Substitutions in a nanobody against 5-formyltetrahydrofolate cyclo-ligase

The surface covered by this nanobody has two parts: a helix near the target's N-terminus, bearing hydrophobic and charged side chains, and an acidic stretch near its C-terminus. The target is 5-formyltetrahydrofolate cyclo-ligase from Diptera, an enzyme of folate metabolism.

Target sequence: MSQNPVKKVLRDKIKSIINGMTKEERDSQSSRIAQKIFNLPKYKIAQRVSVYFSTDKEVDTMPIIKDLFKNGKQVFVPTYKKNVMEMVQLYNLDDYNALPVTKWNIKQPNIDDNRMNCMECGLDLIILPGVAFTRNGNRLGHGMGYYDKFLTRYFEKHPKVHQSPDVTEPGTMLIGISFKQQIVDIDELPMEAHDYKLDLVVTSD

Starting nanobody: QVQLQESGGGLVQPGGSLRLSCAASGSTSRLKVRGWYRQPPGKQREWVATIFGDGFIVYADSVKGRFAISRDNAKNTVYLQMNDLKPEDTAVYYCNAVHGGAESWGQGTQVTVSS

Computed backbone of the complex, before any changes:
């Protein structure tokens, strides 16, 4: 795993800031972000969408997951085995409620459930977590590289196509969702060759 | 464009002190994150210290308590005060700045700690 010290220090700084937010502020921003996501042209037409399960210190993703199910869309979620992340289908809210919980109190599907893997079918939209984001789409993850490694494998099989937030295009759009406090200046976050740039970063603003 | 120039390196005995400077010129209004790195002989470049635009400072464990990073915004210069120097501190020292999703680097200054 790459351990760029500027990135490590920035992660620690941002996590400290997030820990100081009230639950009320996190919930308020999460609600506004979900509404913005619902209004995106790509989101409205997307049929296969991956979404992560949020912690209490992240933008709440459950409203997005519920909306996708309400609209009959296929939802894909992370599952982990050792150092490999996969995106596998979540079928409905009953399926979600039955998922096992890790020791970190996060649900994930069993790797052996024979669920549809997104590598087989491709995705229209990937909603990504992060520790920090720039408004132009740079993303700082938690340091394990799961999403960047997954995206490398994914785009080898499902070639990347240019995406614009204002116009729907074929291919997969990458969206980060971010509290205002997770936005950093482009001059604070160095990017490396293996770091993916997102197509859009959505905040409550 | 940003140019970074280190100075203040040299030969010093163990236990001695040096103060490195890193002057920035060019388009310096965007230089918020400044740092020091070093490359020991035959080894990979390693991080030493970082100072953020809001004054937040972090040090590598190997230099805590001995090195101090500071900045003078009027001169667009960052400093590394190195005290209680050890032979293990022998390296080429580089400063850097983060801007526009990239890092800029100076040419480096040699620090040699030897009797």
């Amino acid at each position: 795993m790459s351990q760029n010290p500027v990135k490590k220090v920035l992660r620690d700084k941002i996590k400290s800031i997030i820990n100081g937010m009230t639950k009320e502020e996190r919930d308020s921003q999460s609600s506004r972000i979900a509404q913005k996501i619902f209004n995106l042209p790509k989101y409205k037409i997307a049929q296969r969408v991956s979404v992560y399960f949020s912690t209490d210190k992240e933008v709440d993703t459950m409203p997005i997951i519920k909306d996708l199910f309400k609209n009959g869309k296929q939802v894909f979620v992370p599952t982990y085995k050792k150092n490999v992340m996969e995106m596998v289908q979540l079928y409905n809210l009953d399926d979600y409620n039955a998922l096992p919980v890790t020791k970190w109190n996060i649900k994930q599907p069993n790797i052996d459930d024979n669920r549809m893997n997104c590598m087989e079918c491709g995705l229209d939209l990937i909603i990504l977590p992060g520790v920090a984001f720039t408004r132009n789409g740079n993303r700082l993850g938690h340091g394990m590289g799961y999403y960047d490694k997954f995206l490398t494998r994914y785009f080898e099989k499902h070639p990347k196509v240019h995406q614009s937030p204002d116009v729907t295009e074929p291919g997969t759009m990458l969206i980060g969702i971010s509290f205002k406090q997770q936005i950093v200046d482009i001059d604070e976050l160095p990017m490396e060759a293996h770091d993916y740039k997102l197509d859009l970063v959505v905040t409550s603003d | 464009q940003v140019q970074l120039q280190e100075s203040g390196g040299g030969l010093v005995q163990p236990g001695g002190s040096l103060r490195l400077s890193c002057a920035a010129s060019g388009s310096t209004s965007r230089l918020k994150v400044r740092g020091w790195y070093r490359q020991p002989p035959g080894k990979q470049r390693e991080w030493v210290a970082t100072i953020f635009g809001d004054g937040f400072i972090v040090y590598a464990d190997s230099v805590k308590g001995r090195f101090a990073i500071s900045r003078d915004n009027a001169k667009n210069t960052v400093y590394l005060q190195m005290n209680d120097l050890k032979p293990e501190d022998t390296a080429v020292y580089y400063c850097n700045a983060v801007h526009g999703g990239a890092e800029s680097w100076g040419q480096g200054t040699q620090v040699t700690v030897s009797s």

All structures and binding outcomes here are computed predictions, and none comes from an experiment. Residues are numbered sequentially along each chain, not by an antibody scheme. Every substitution is in the nanobody, and each mutant is compared with the parent, meaning the best design up to that point.

1. Q: What does Lys32Glu do in CDR1? A: It is predicted to be harmful. Lys32 lies against the target's Asp185 and forms a salt bridge with it, whereas the mutant has no reliably modelled binding position. Reversing the charge probably turns attraction to the acidic stretch into repulsion.

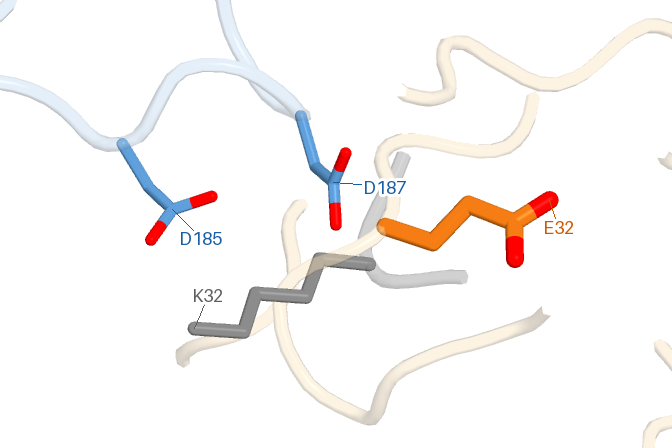
Lys32Glu, with the old side chain in gray, the new one in orange, and target Asp185 and Asp187 in blue. Each close-up shows one of several predicted models, with close polar atoms joined by dashes; the description keeps to bonds found in a majority of the models.

2. Q: How does Val33Glu, at the next CDR1 position, fare? A: The prediction is that it is harmful. Val33 rests on the target's Glu188, and with glutamate in its place the nanobody cannot be placed with confidence. A carboxylate beside Glu188 is plausibly unwelcome, though the change in shape could matter too.

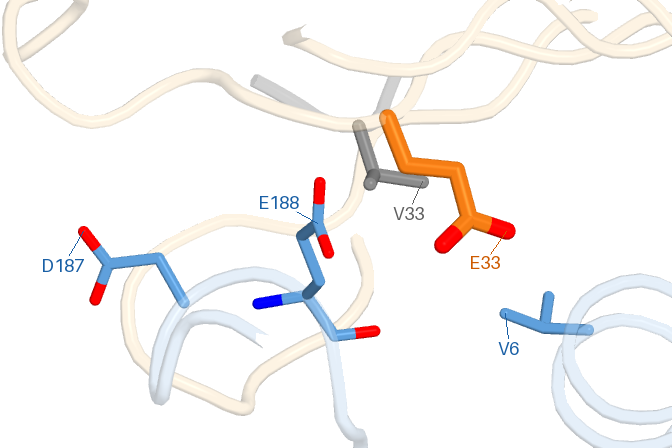
Val33Glu beside target Val6, Asp187 and Glu188.

3. Q: What about Val33Ile, which keeps the side chain hydrophobic? A: This is also predicted to be harmful. Where valine meets the target's Glu188, isoleucine leaves the whole arrangement uncertain. It adds just one carbon and no charge, which suggests that space here is tight.

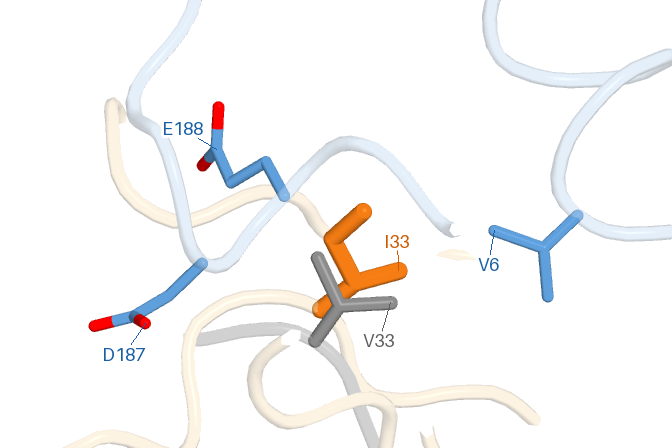
Val33Ile with target Val6, Asp187 and Glu188.

4. Q: What follows from Gly101Val in CDR3? A: A harmful effect is predicted. The backbone of Gly101 hydrogen-bonds to the backbones of the target's Ile186 and Met191, while the mutant yields no dependable model of the complex. Glycine, having no side chain, may allow a close approach or a loop shape that valine cannot.

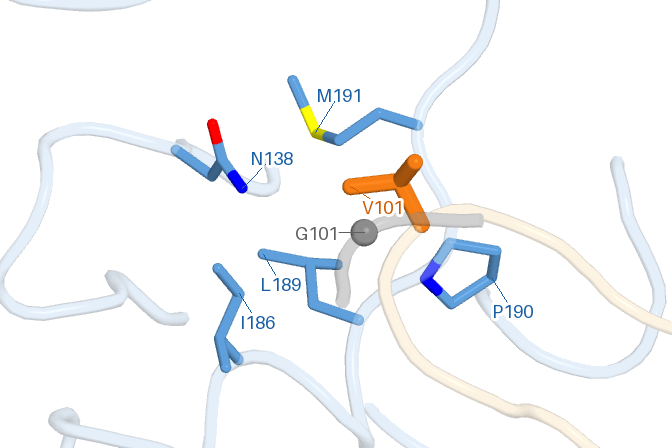
Gly101Val among target Ile186, Leu189, Pro190 and Met191.

5. Q: How does an aromatic ring do in CDR1, with Val33Tyr? A: The ring is predicted to be harmful. Valine's contact with the target's Glu188 gives way to a complex too uncertain to interpret. Glutamate, isoleucine and tyrosine differ in chemistry but are all larger than valine, so size is the simplest shared explanation.

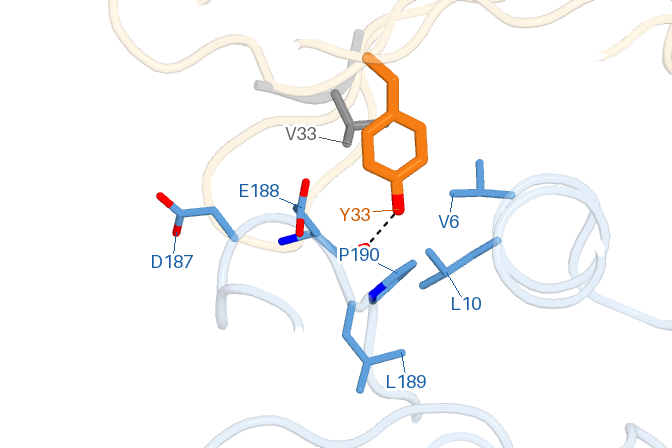
Val33Tyr near target Val6, Leu10, Glu188 and Pro190.

6. Q: What is the effect of Asp54Thr in CDR2? A: It is expected to be harmful. Asp54 makes a salt bridge with Lys13 on the target helix, and the threonine mutant settles into no convincing position. A neutral hydroxyl cannot replace that charge pairing, which is the likely cost.

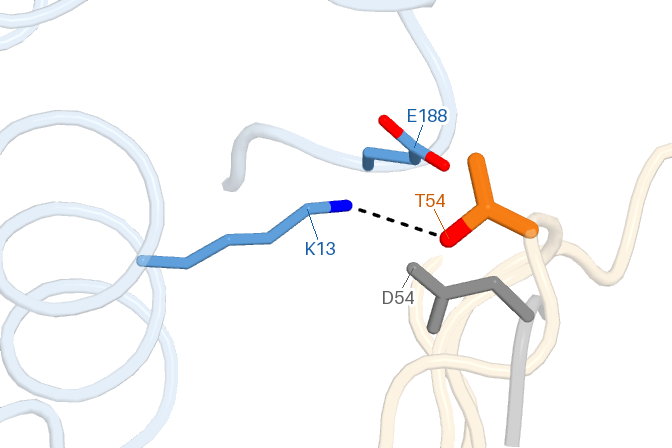
Asp54Thr with target Lys13 and Glu188.

7. Q: How does Gly101Tyr compare with the parent? A: Tyrosine is predicted to be harmful here. Glycine bonds through its backbone to the target's Ile186 and Met191, but the mutant's placement is too doubtful to assign contacts. As with valine, a side chain seems hard to accommodate at this point in CDR3.

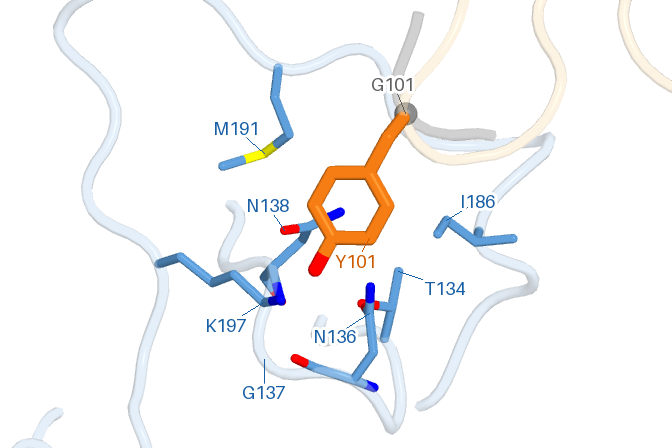
Gly101Tyr laid onto the parent's pose, near target Asn138, Ile186, Met191 and Lys197.

8. Q: What does Val58Ile do in CDR2? A: It is predicted to be helpful, and this mutant becomes the parent. Val58 sits against the target's Val9, whereas Ile58 only grazes Val9 and Asp12. Elsewhere, the nanobody's Glu103 gains contact with target Val6, while its Trp47 leaves target Pro5 and its Val98 leaves target Asp187. The local contacts do not explain the gain, which may come from a resettling of the interface.

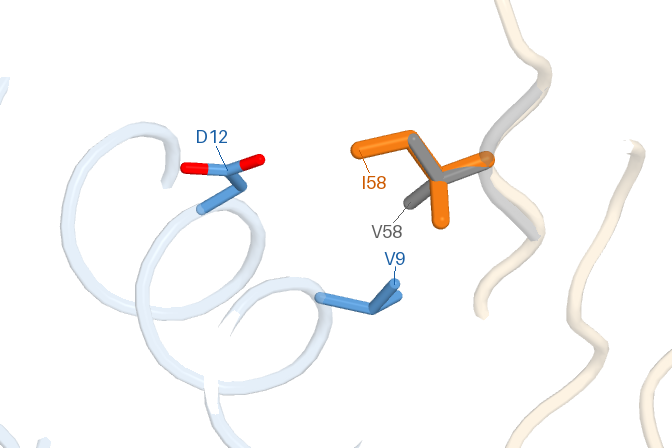
Val58Ile by target Val9 and Asp12, with the old binder laid onto the new pose.

9. Q: What happens with Gly100Asn in CDR3? A: The substitution is predicted to be harmful. Asparagine keeps glycine's backbone hydrogen bond to the target's Asp187, and the nanobody's Val98 even regains contact with that residue. The contacts offer no reason for the setback, though the loop may need glycine's flexibility.

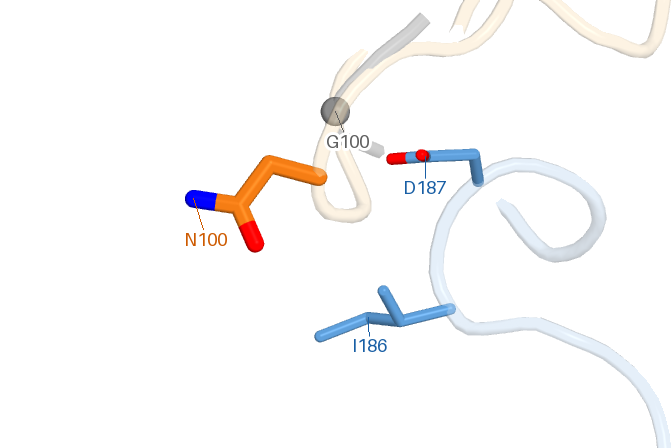
Gly100Asn next to target Ile186 and Asp187.

10. Q: How does Gly53Ser in CDR2 turn out? A: It is predicted to be harmless, about level with the parent, and is not carried forward. Gly53 only brushes the target's Glu188, while serine hydrogen-bonds to it. Meanwhile the nanobody's Gly100 loses its backbone bond to target Asp187, so gain and loss may cancel.

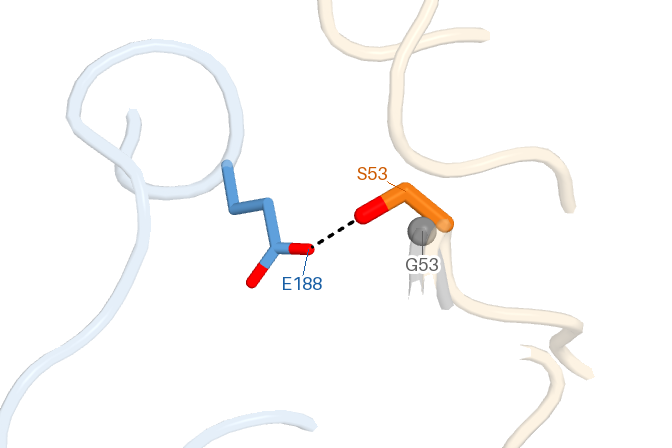
Gly53Ser with target Glu188.

11. Q: What comes of Gly101Leu? A: The predicted effect is harmful. In this parent, Gly101 lightly touches the target's Ile186, Leu189, Pro190 and Met191. Leucine presses against Met191, but the nanobody's Lys32 loses its salt bridge to target Asp185, and its Glu103 comes away from target Val6. Together with valine and tyrosine, this suggests that bulk here disturbs the wider fit.

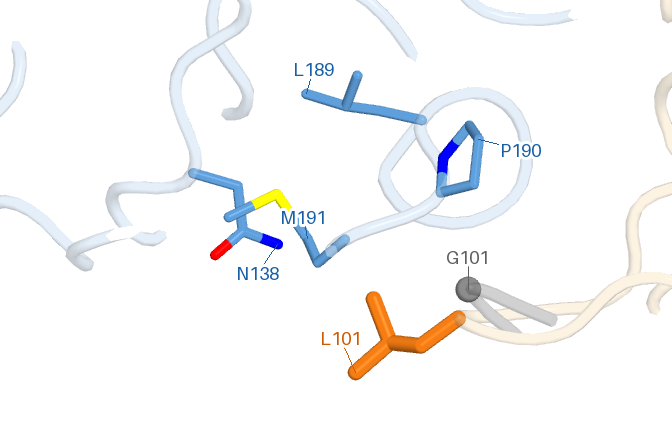
Gly101Leu among target Asn138, Leu189, Pro190 and Met191.

12. Q: How does Glu103Leu in CDR3 fare? A: Leucine is predicted to be helpful, and it joins Ile58 in the parent. Glu103 hydrogen-bonds to the target's Asn4 and leans on Val6, whereas Leu103 merely skims Asn4, Pro5 and Val6. The nanobody's framework Trp105 gains contact with target Pro5, although its Gly100 loses the backbone bond to target Asp187. A nonpolar side chain may better suit the hydrophobic start of the helix and let the tryptophan approach.

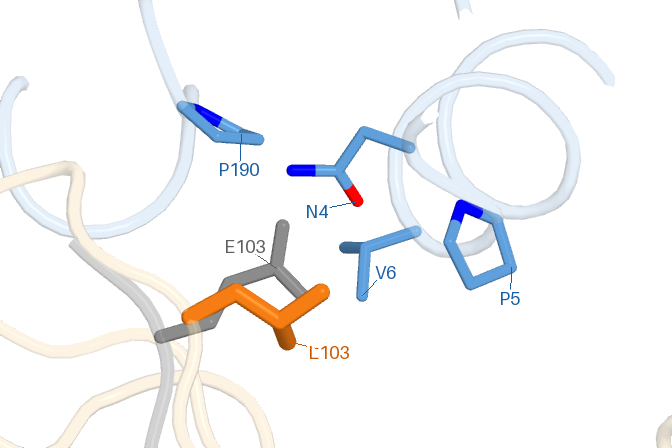
Glu103Leu near target Asn4, Pro5, Val6 and Pro190.

13. Q: What is the effect of Gly53Asp? A: Aspartate here is predicted to be harmful. In the current parent, the backbone of Gly53 hydrogen-bonds to the target's Glu188, but Asp53 holds no lasting contact with the target. New contacts from the nanobody's Arg30, Gly100 and Leu103, to target Asp185, Asp187 and Val6 respectively, do not compensate. Since serine is tolerated in an earlier parent, negative charge near Glu188 is a plausible cause.

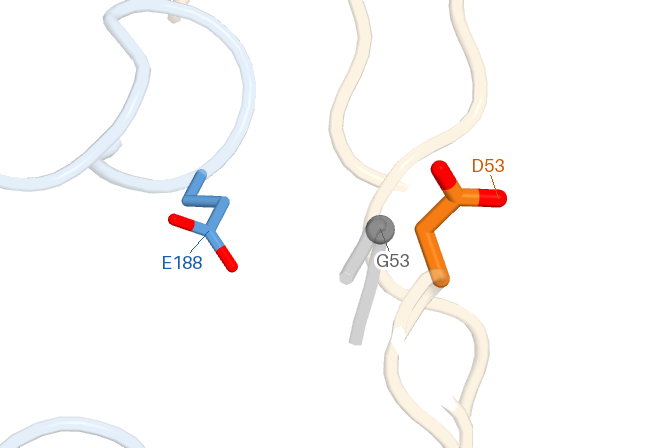
Gly53Asp with target Glu188.

14. Q: What does Asn96Tyr do at the base of CDR3? A: It comes out as harmful in the prediction. Asn96 makes glancing contact with the target's Pro5 and Val6. Tyrosine sits more firmly on Val6, but the nanobody's Gly53 loses its backbone bond to target Glu188. The ring may gain its contact by nudging CDR2 out of place.

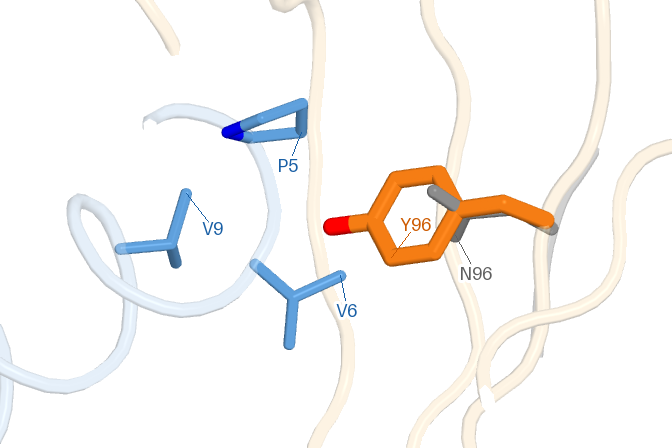
Asn96Tyr beside target Pro5, Val6 and Val9.

15. Q: How does Arg30Met in CDR1 compare with the parent? A: The change is predicted to be harmless, but brings no clear gain, so arginine stays. Arg30 lies against the target's Asp187 in a salt bridge, while methionine finds no consistent partner. The nanobody's Lys32 also loses its packing against target Asp187 and Glu188. This bridge appears dispensable, perhaps because it is exposed to water.

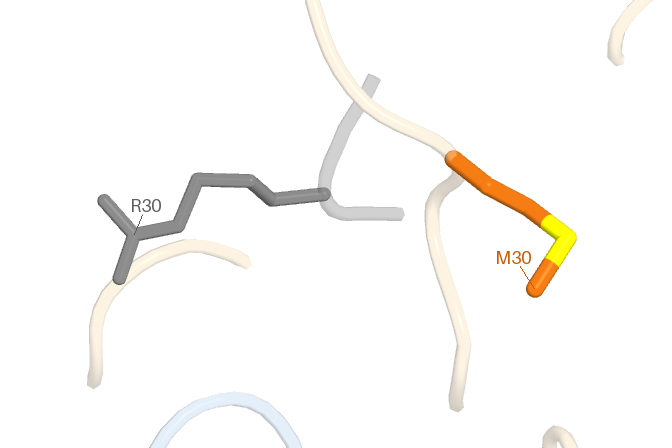
Arg30Met, with the old binder laid onto the new pose and no target residue near enough to draw.

16. Q: What happens with Val98Leu in CDR3? A: A helpful effect is predicted, and Leu98 is carried forward. Both side chains nestle against the target's Val6, Glu188 and Pro190, where the helix meets the acidic stretch. The nanobody's Ile58 also settles onto target Asp12. With the same partners as valine, leucine probably fills the space between them more completely.

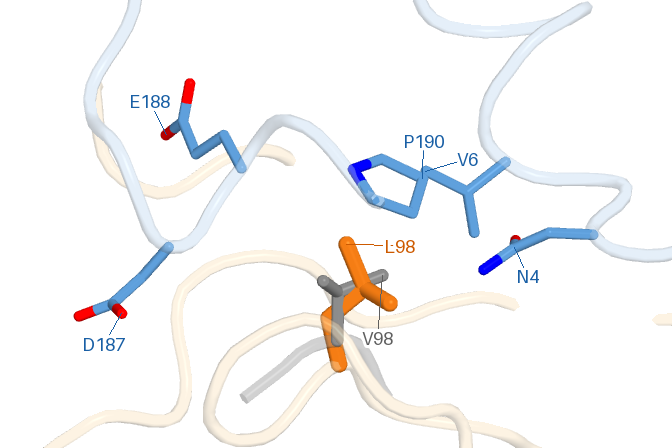
Val98Leu among target Asn4, Val6, Asp187, Glu188 and Pro190.

17. Q: What follows from Phe56Ile in CDR2? A: This mutant's effect is predicted to be harmful. Phe56 spans Lys13 and Ile17 on the target helix, while isoleucine reaches only Lys13, and the nanobody's Ile58 loses its hold on target Asp12. The broad ring seems to cover a length of helix that the smaller side chain cannot.

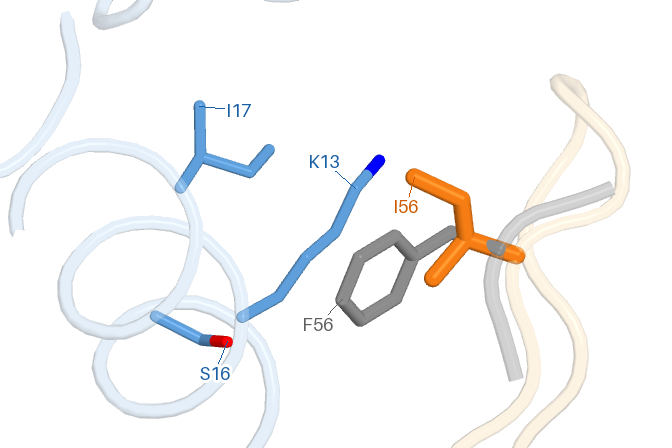
Phe56Ile alongside target Lys13, Ser16 and Ile17.

18. Q: How does Leu98Trp in CDR3 turn out? A: Tryptophan is predicted to be harmful, so leucine remains. It keeps leucine's contacts with the target's Val6, Glu188 and Pro190, reaches Asn4, and hydrogen-bonds to the backbone of Asp187. These added contacts do not account for the result. One reading is that valine underfills the site, leucine fits it and tryptophan crowds it.

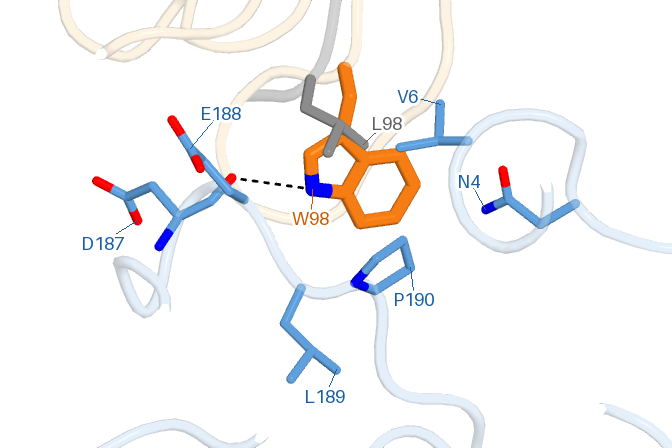
Leu98Trp among target Asn4, Val6, Asp187, Glu188 and Pro190.

The best design overall is Val58Ile + Val98Leu + Glu103Leu. It is predicted to be far better than the starting nanobody, and its interface is modelled with confidence.

Final nanobody: QVQLQESGGGLVQPGGSLRLSCAASGSTSRLKVRGWYRQPPGKQREWVATIFGDGFIIYADSVKGRFAISRDNAKNTVYLQMNDLKPEDTAVYYCNALHGGALSWGQGTQVTVSS

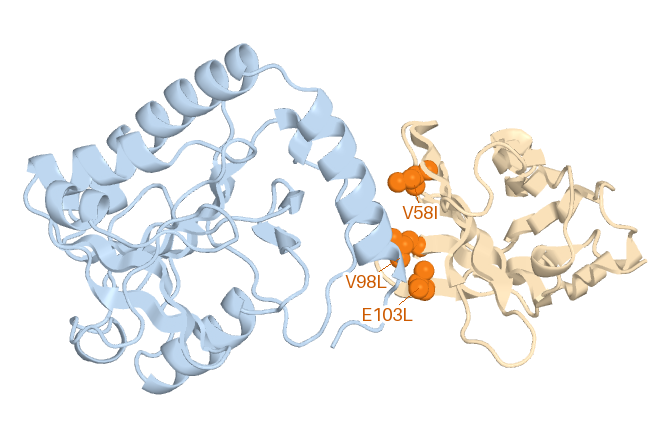
The whole final complex, with the target in pale blue, the nanobody in pale orange, and the side chains from Val58Ile + Val98Leu + Glu103Leu as orange spheres.

Along the target's N-terminal helix, the predictions favor a largely hydrophobic cover. The nanobody's Tyr37, Leu103 and Trp105 gather around target Pro5, with leucine preferred to glutamate at 103. Its Trp47, Thr50 and Phe52 meet target Val9, and Phe52 extends to target Leu10 and Lys13, though no mutant tests these three positions. Further along, isoleucine is preferred to valine at 58, by target Asp12, and phenylalanine to isoleucine at 56, across target Lys13 and Ile17. At nanobody position 98, which links the two parts of the surface, a medium-sized aliphatic side chain does best.

For the target's charged residues, the predictions favor keeping the nanobody's Lys32 opposite target Asp185 and its Asp54 opposite target Lys13, while the charge of its Arg30 appears optional. Near the acidic stretch they favor small nanobody residues: valine at 33, glycine or serine at 53, and glycine at 100 and 101. They disfavor acidic side chains at 32, 33 and 53, extra bulk at 33, 100 and 101, and large aromatic rings at 96 and 98, even where those rings add contacts.